The binder covers the C-terminal end of a thioredoxin from Cerasicoccus: the last helix, the tail that follows it, and a neighbouring strand and loops. The binder is a nanobody, whose variable loops are called CDR1, CDR2 and CDR3.

Target sequence: MSALTIVTKDTYATEVEQASQLVVIDFFSPWCMPCKAMEPVLDEIAAERADQVKIVKVDASAEPDLAAKFGIRGAPTFVALRNGEKVDMLIGAKPKQAMLDWIDSADL

Starting nanobody: QVQLVESGGGLVRPGGSLRLSCAASGSISSFNSMGWYRQAPGKQRELVARIDDDGRTKYADSVKGRFTISRDNAKNAVYLQMNSLKPEDTAVYYCNAIIVGEDVYAYWGQGTQVTVSS

In silico complex, binder last:
């Protein structure tokens, strides 16, 4: 069970747009096995990199307008944002080290 | 096949300067970002500076105002100008480069020693 906040259209402004650090959104779907496999990976990264990045989740099936905003076509898809503006996107489940390298590349 | 080669390390007195260089070899697309990390004995590797292909930068708080990262995209090279060096800057400095495509690839150099001592 993931400890990460699930963001909806009602909480998006507060959790994503108003955040001062890099935000990574995990766009997932409830029946997606690779999405479930990523949960412990993202929990570890969020704990280790709390100073650098805020990681949140969006249920793409429950939030079609948010998914459409970023052109989400499959799950999981990760979107990095700074001050509400997309800076990069990564499609598909990745090993922990690849996610850490990606976050470092995006956090500029 | 990408290889990163660092140069420019050495011994310097406090207050001195060094310039680190890192050149990438191989037939590659441009890197999404390049950077410098450092590791002192018994400590975890830490970010010093990163720069992306648009020229945006990030610095560790401990080096802001003293270090400047720069990049030559045509040469796939990254540089670190280190001024006002302090003993706490002593470490092995590693060049890093990241490519983001369908997968993420990170490349590391072998490291170059920087020693700041009286």

Numbering runs sequentially along each chain rather than by an antibody scheme, and residues belong to the binder unless marked as the target's. All structures are models, and all effects on binding are predicted from them, not measured. Each trial alters the baseline, meaning the best design so far.

## Trial 1

Is the Arg56 to Asn variant a weaker or stronger partner for the target?

Prediction: Much weaker, it appears. In CDR2, Arg56 only grazes target Leu108, yet the variant has no reliable modelled pose. So small a contact does not explain the drop, and the baseline stays.

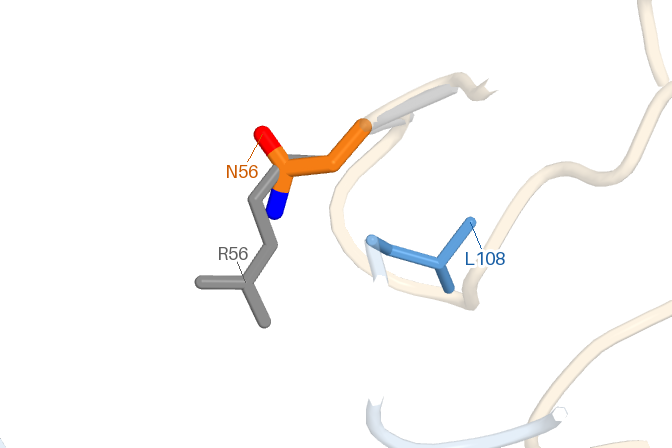
Arg56 to Asn overlaid on the baseline's pose near target Leu108, with the old side chain gray, the new one orange and target residues blue. Dashes in these pictures mark polar contacts in a single prediction; the discussion ignores those that don't recur across predictions.

## Trial 2

What is the expected affinity change for Asp52 to Asn, Arg56 to Asn and Ala106 to Arg together?

Prediction: An increase, and all three swaps enter the baseline. In CDR3, Ala106 merely rests against target Asp101, whereas Arg106 reaches target Asp101 and Asp104 and forms salt bridges with them. The CDR2 swaps keep their contacts with target Leu108, which Arg50 and Lys58 now also touch. Added positive charge plausibly suits this acidic helix, but no swap can be credited alone. Asn56, costly by itself, is tolerated in this company.

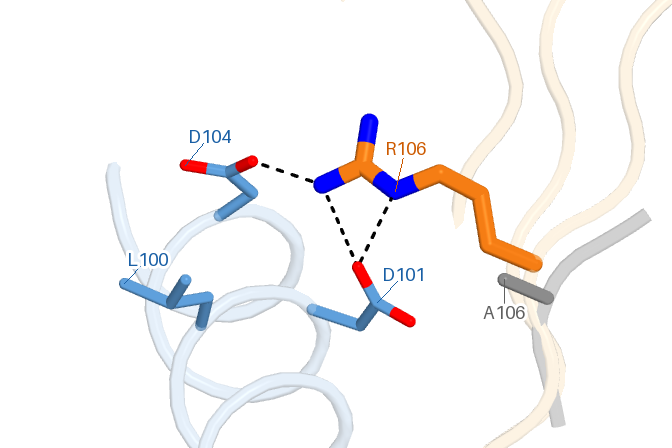
Ala106 to Arg beside target Leu100, Asp101 and Asp104.

## Trial 3

Does Asp53 to Ser make a better binder than the baseline?

Prediction: Yes, and the swap is kept. Neither side chain at this CDR2 position holds a lasting contact with the target. Shedding a negative charge may help against an acidic surface, though that is only an inference.

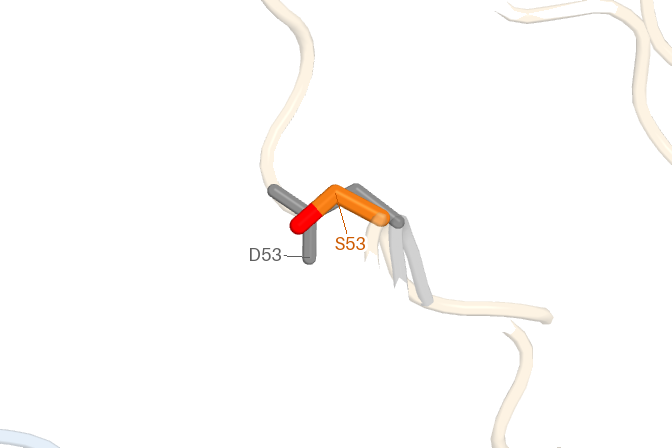
Asp53 to Ser, with no target residue near enough to draw.

## Trial 4

Say we engineer Asn56 to Ser into the binder. Gain, loss, or no real change?

Prediction: Loss, so Asn56 stays. Ser56 sits more snugly against target Leu108, and Asn52 gains a hydrogen bond to the backbone of target Ser105. However, Arg50 loses both its packing and its backbone hydrogen bond at target Asp104, which may outweigh those gains.

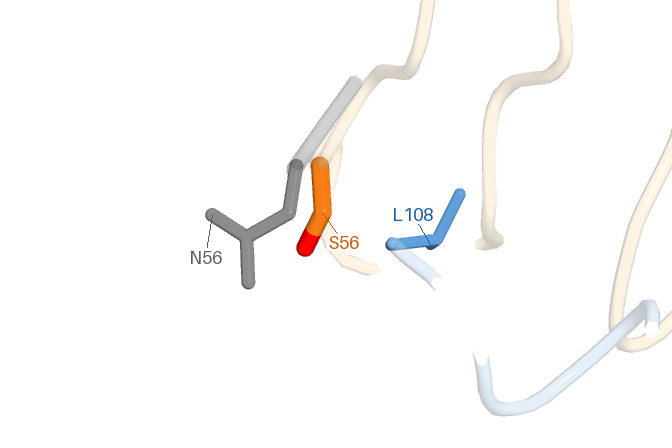
Asn56 to Ser beside target Leu108.

## Trial 5

Would Arg50 to His, Val100 to Asn and Glu102 to Arg make a stronger or weaker candidate?

Prediction: Weaker, it seems, and none is kept. In CDR2, Arg50 hydrogen-bonds to the backbone of target Asp104 and Asp107 and touches target Leu108; the shorter His only leans on target Asp104. In CDR3, Asn100 stays against target Trp102 and adds hydrogen bonds to target Asp88 and the Met89 backbone, while Arg102 preserves a backbone hydrogen bond to target Lys94. Lost reach at position 50 is a possible cause.

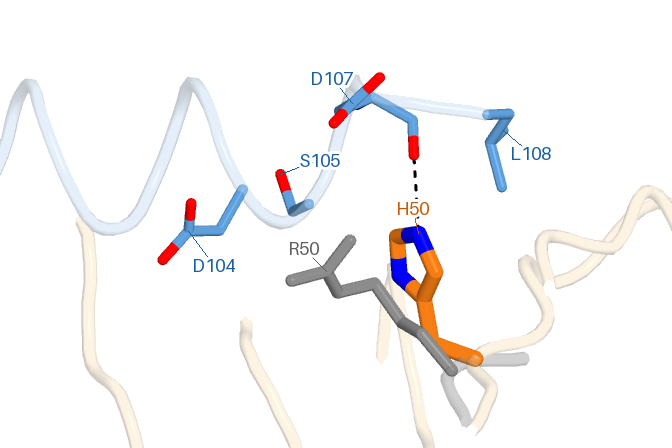
Arg50 to His near target Asp104, Asp107 and Leu108.

## Trial 6

Is the Glu102 to Asp variant a weaker or stronger partner?

Prediction: Apparently neither, so Glu102 remains. The hydrogen bond to target Lys94 comes from the binder's backbone, and it survives with Asp just as it does with Arg.

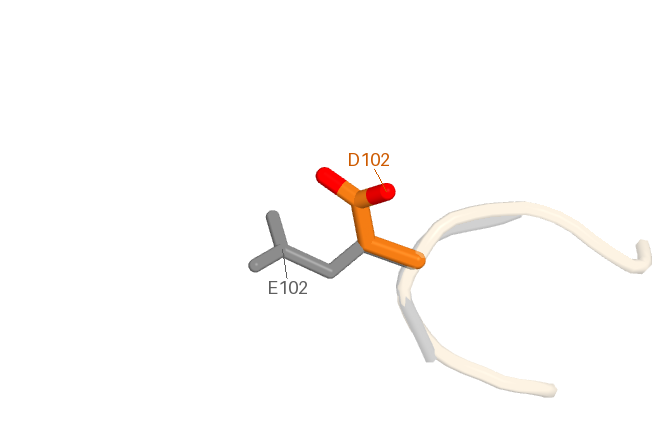
Glu102 to Asp, with no target residue close enough to show.

## Trial 7

What affinity change is expected from Ser33 to Thr, Ile98 to Tyr and Asp103 to Tyr?

Prediction: A decrease, leaving the baseline unchanged. In CDR1, Thr33 keeps its contact with target Ser105 and adds a hydrogen bond to that residue's backbone. In CDR3, Tyr98 touches target Asp101 as well as Ser105, but Tyr103 gives up the salt bridge to target Lys94. Glu102 also loses its bond to that lysine, and Arg106 its salt bridge to target Asp104. The new contacts seem poor compensation for the lost charge pairs.

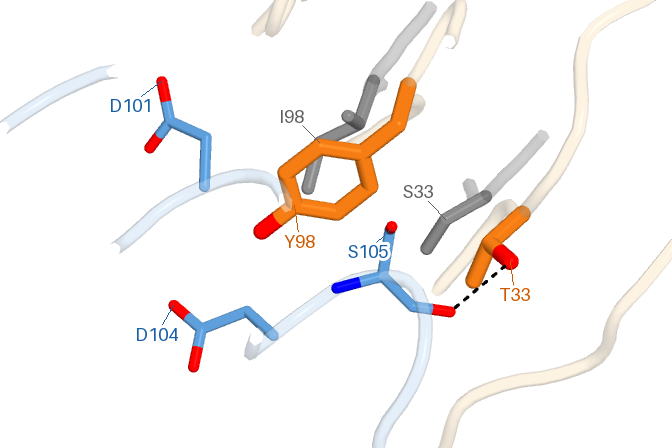
Ile98 to Tyr and Ser33 to Thr near target Asp101, Asp104 and Ser105.

## Trial 8

Do Arg50 to Tyr, Lys58 to Asn and Val100 to Phe improve on the baseline?

Prediction: No, this is a far poorer binder, with no dependable pose, and it is set aside. The swaps remove positive CDR2 side chains facing target Asp104 and Asp107 and add bulk where Val100 meets target Trp102. Either change could be responsible.

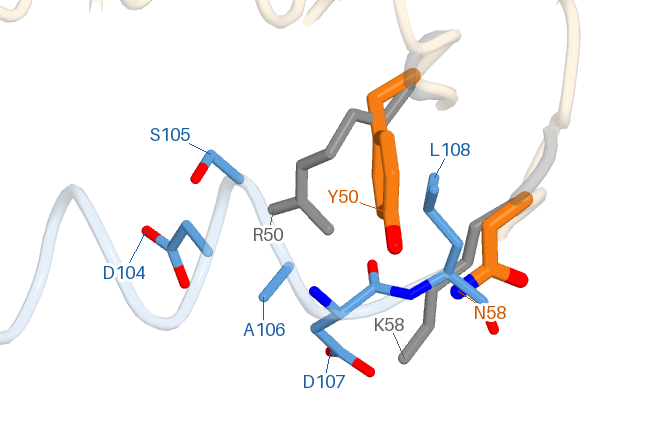
Arg50 to Tyr and Lys58 to Asn overlaid on the baseline's pose near target Asp104, Asp107 and Leu108.

## Trial 9

Suppose we introduce only Lys58 to Ala. Gain, loss, or no real change?

Prediction: Loss, so Lys58 stays. The lysine lies against target Asp107 and Leu108 and forms a salt bridge with the aspartate, while Ala just brushes the leucine. This isolated swap suggests that the tail favors a long, positive side chain here.

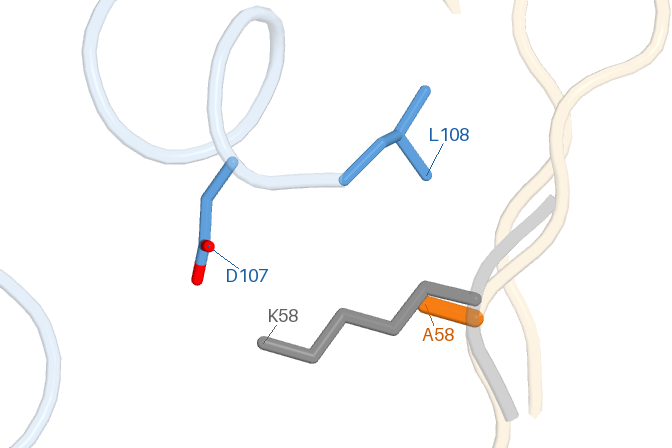
Lys58 to Ala beside target Asp107 and Leu108.

## Trial 10

Would Ser30 to Ile with Arg50 to Lys be a stronger or weaker candidate?

Prediction: Stronger, it seems, and both swaps join the baseline. Lys50 retains arginine's backbone hydrogen bonds and its contact with target Leu108. It stops packing against target Asp104 but gains a salt bridge to target Asp107, while Lys58 slips off target Leu108. Position 30, in CDR1, has no steady contact before or after. The new salt bridge is an attractive explanation, although Ile30 may contribute indirectly.

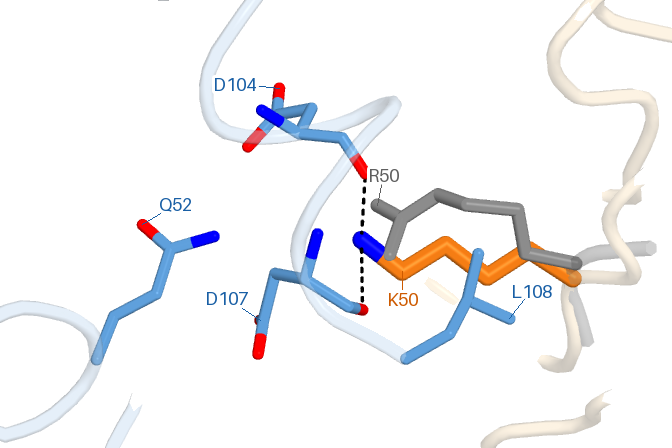
Arg50 to Lys among target Gln52, Asp104, Asp107 and Leu108.

## Trial 11

Is a variant with Ile98 to Tyr and Arg106 to Leu a weaker or stronger partner?

Prediction: Much weaker, it appears, with no trustworthy pose, so neither swap is kept. Leu cannot replace the salt bridges from Arg106 to target Asp101 and Asp104. Tyr98 still allows a pose in trial 7, which casts suspicion on the lost arginine without isolating it.

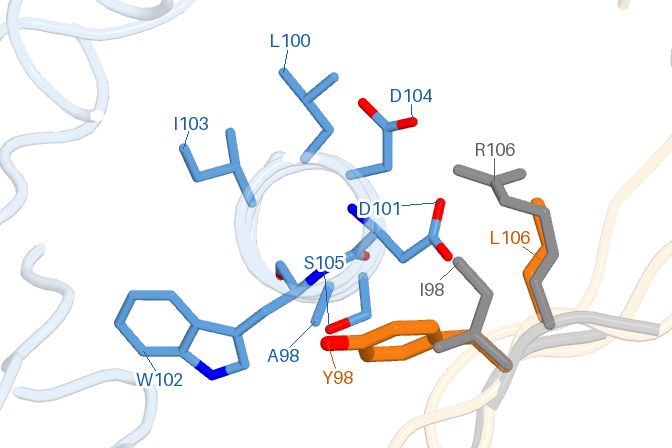
Arg106 to Leu and Ile98 to Tyr overlaid on the baseline's pose near target Asp101, Asp104 and Ser105.

## Trial 12

How is affinity expected to change with Asn52 to Phe, Thr57 to Ala and Gly101 to Asn?

Prediction: A large decrease, and the baseline holds. Asn52 rests on target Leu108, Thr57 in CDR2 skims it, and Gly101 in CDR3 skims target Leu90. The variant finds no convincing pose. Crowding by Phe or loss of glycine's flexibility might be responsible.

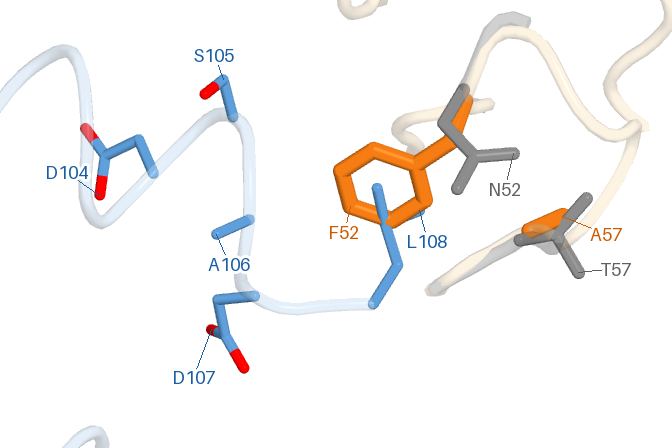
Asn52 to Phe and Thr57 to Ala overlaid on the baseline's pose near target Ser105, Asp107 and Leu108.

## Trial 13

Do Asn32 to Asp, Val104 to Arg and Arg106 to Gly give a better binder?

Prediction: No, a far poorer one, which lacks a reliable pose and is dropped. Val104 in CDR3 nestles among target Leu90, Ala98, Asp101 and Trp102, a mostly nonpolar patch likely to suit arginine badly. Gly106 cannot form salt bridges, and the CDR1 swap puts negative charge where Asn32 grazes target Asp88 and Ser105. Any of these could hurt.

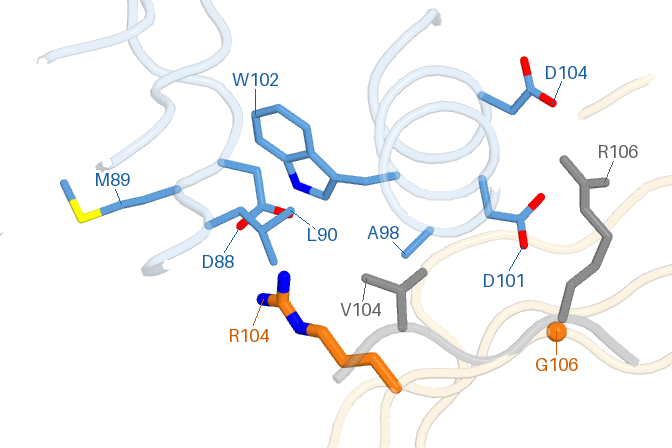
Val104 to Arg and Arg106 to Gly overlaid on the baseline's pose near target Leu90, Asp101, Trp102 and Asp104.

## Trial 14

Say we engineer in Val100 to Ile and Gly101 to Arg. Gain, loss, or no real change?

Prediction: A large loss, so both are discarded. Ile100 still meets target Trp102, but Arg101 loses glycine's light touch on target Leu90. Lys58 regains target Leu108 yet comes close to the like charge of target Arg82. Repulsion or a reshaped CDR3 may contribute, though these modest contact changes hardly explain the size of the loss.

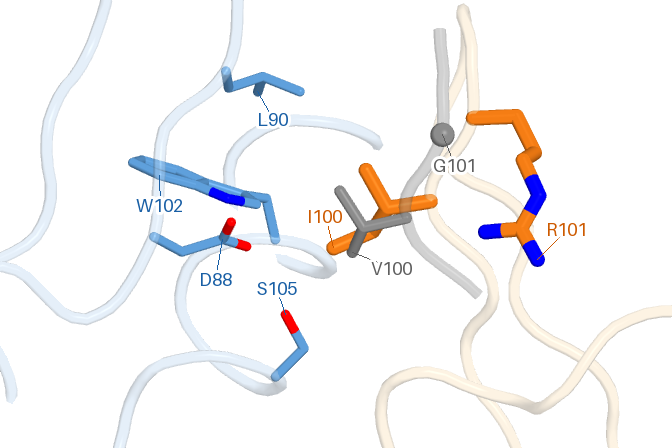
Val100 to Ile and Gly101 to Arg near target Asp88, Leu90 and Trp102.

## Trial 15

Would Asn56 to Asp, Lys58 to Ile and Ile98 to Val make a stronger or weaker candidate?

Prediction: Far weaker, it seems, with no settled pose, and the baseline stands. Ile58 cannot form a salt bridge with target Asp107, and Asp56 adds negative charge by the tail. Val98 shortens a side chain touching target Asp101 and Ser105. The result agrees with trial 9, though the blame may be shared.

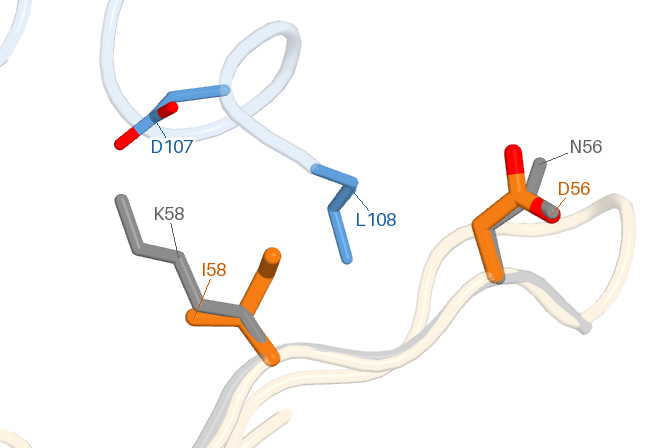
Lys58 to Ile and Asn56 to Asp overlaid on the baseline's pose near target Asp107 and Leu108.

## Trial 16

Is the variant with Asp103 to Gln and Arg106 to Asn a weaker or stronger partner?

Prediction: Weaker, it appears, so the charged residues stay. Gln103 loses the salt bridge to target Lys94. Asn106 touches and hydrogen-bonds to target Asp101 but no longer reaches target Asp104, and Lys50 loses its salt bridge to target Asp107. Neutral amides seem inadequate substitutes for these charges.

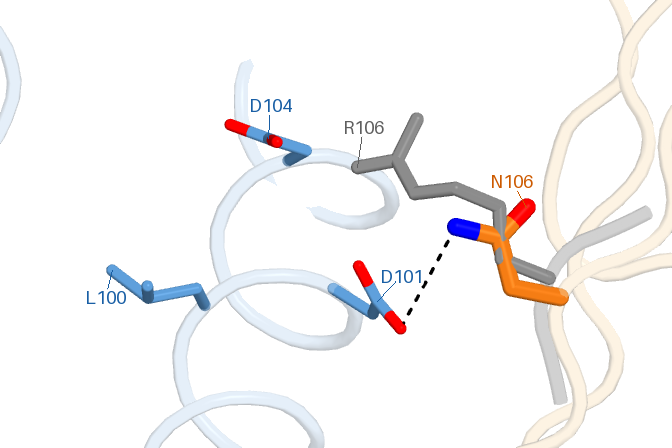
Arg106 to Asn beside target Leu100, Asp101 and Asp104.

## Trial 17

What is the expected affinity change for Ser33 to Gly, Thr57 to Asn and Ile98 to Arg?

Prediction: A large decrease, with no credible pose, and none is kept. Gly removes the side chain resting on target Ser105, and Asn57 alters a marginal contact with target Leu108. Arg98 may fit poorly where Ile lies against target Asp101 and Ser105, despite its complementary charge.

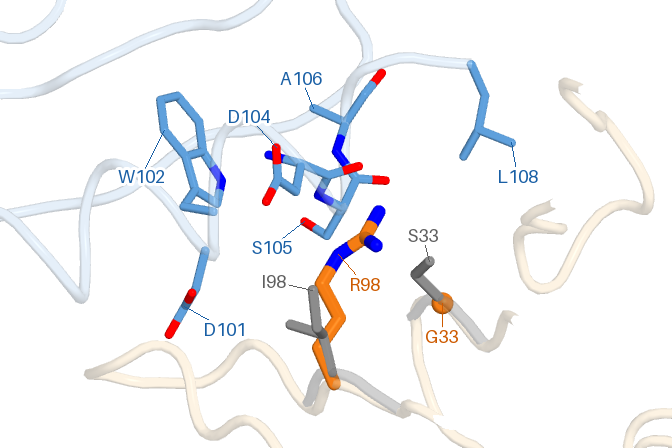
Ile98 to Arg and Ser33 to Gly overlaid on the baseline's pose near target Asp101, Asp104 and Ser105.

## The final design

The best design comes from trial 10 and carries Ser30 to Ile, Arg50 to Lys, Asp52 to Asn, Asp53 to Ser, Arg56 to Asn and Ala106 to Arg. It is predicted to bind far better than the starting nanobody, with a confidently modelled interface.

Final sequence: QVQLVESGGGLVRPGGSLRLSCAASGSISIFNSMGWYRQAPGKQRELVAKINSDGNTKYADSVKGRFTISRDNAKNAVYLQMNSLKPEDTAVYYCNAIIVGEDVYRYWGQGTQVTVSS

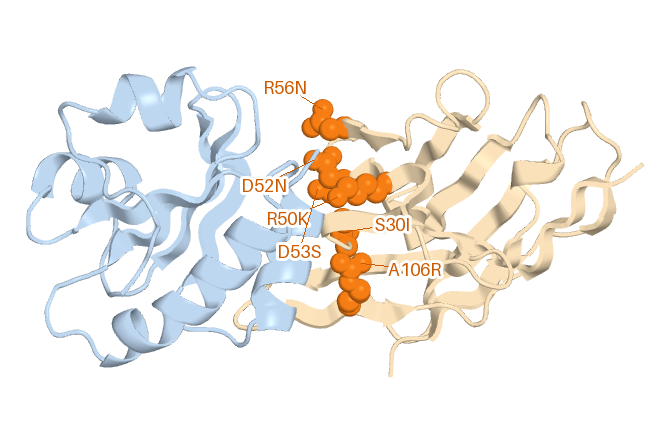
The whole final complex, with the target pale blue, the binder pale orange and side chains that differ from the start as orange spheres.

## What this target wants

The predictions favor long, positive side chains facing the acidic helix and tail: Arg106 for target Asp101 and Asp104, and Lys50 and Lys58 for target Asp107. Asp103 supplies the opposite charge for target Lys94, while position 102 bonds through its backbone and accepts Glu or Asp.

The favored design also sets aliphatic side chains against the target, with Val104 by target Leu90, Ala98 and Trp102, Val100 on that tryptophan, and Ile98 on the helix. Small polar Ser33 and Asn52 cover target Ser105 and Leu108, and position 53 does better with Ser than Asp.

The predictions argue against removing the charges at 50, 58, 103 or 106, replacing Gly101, or putting Arg at 98 or 104. Of these warnings, only the one for Lys58 rests on a single swap; the others come from combinations and are less certain.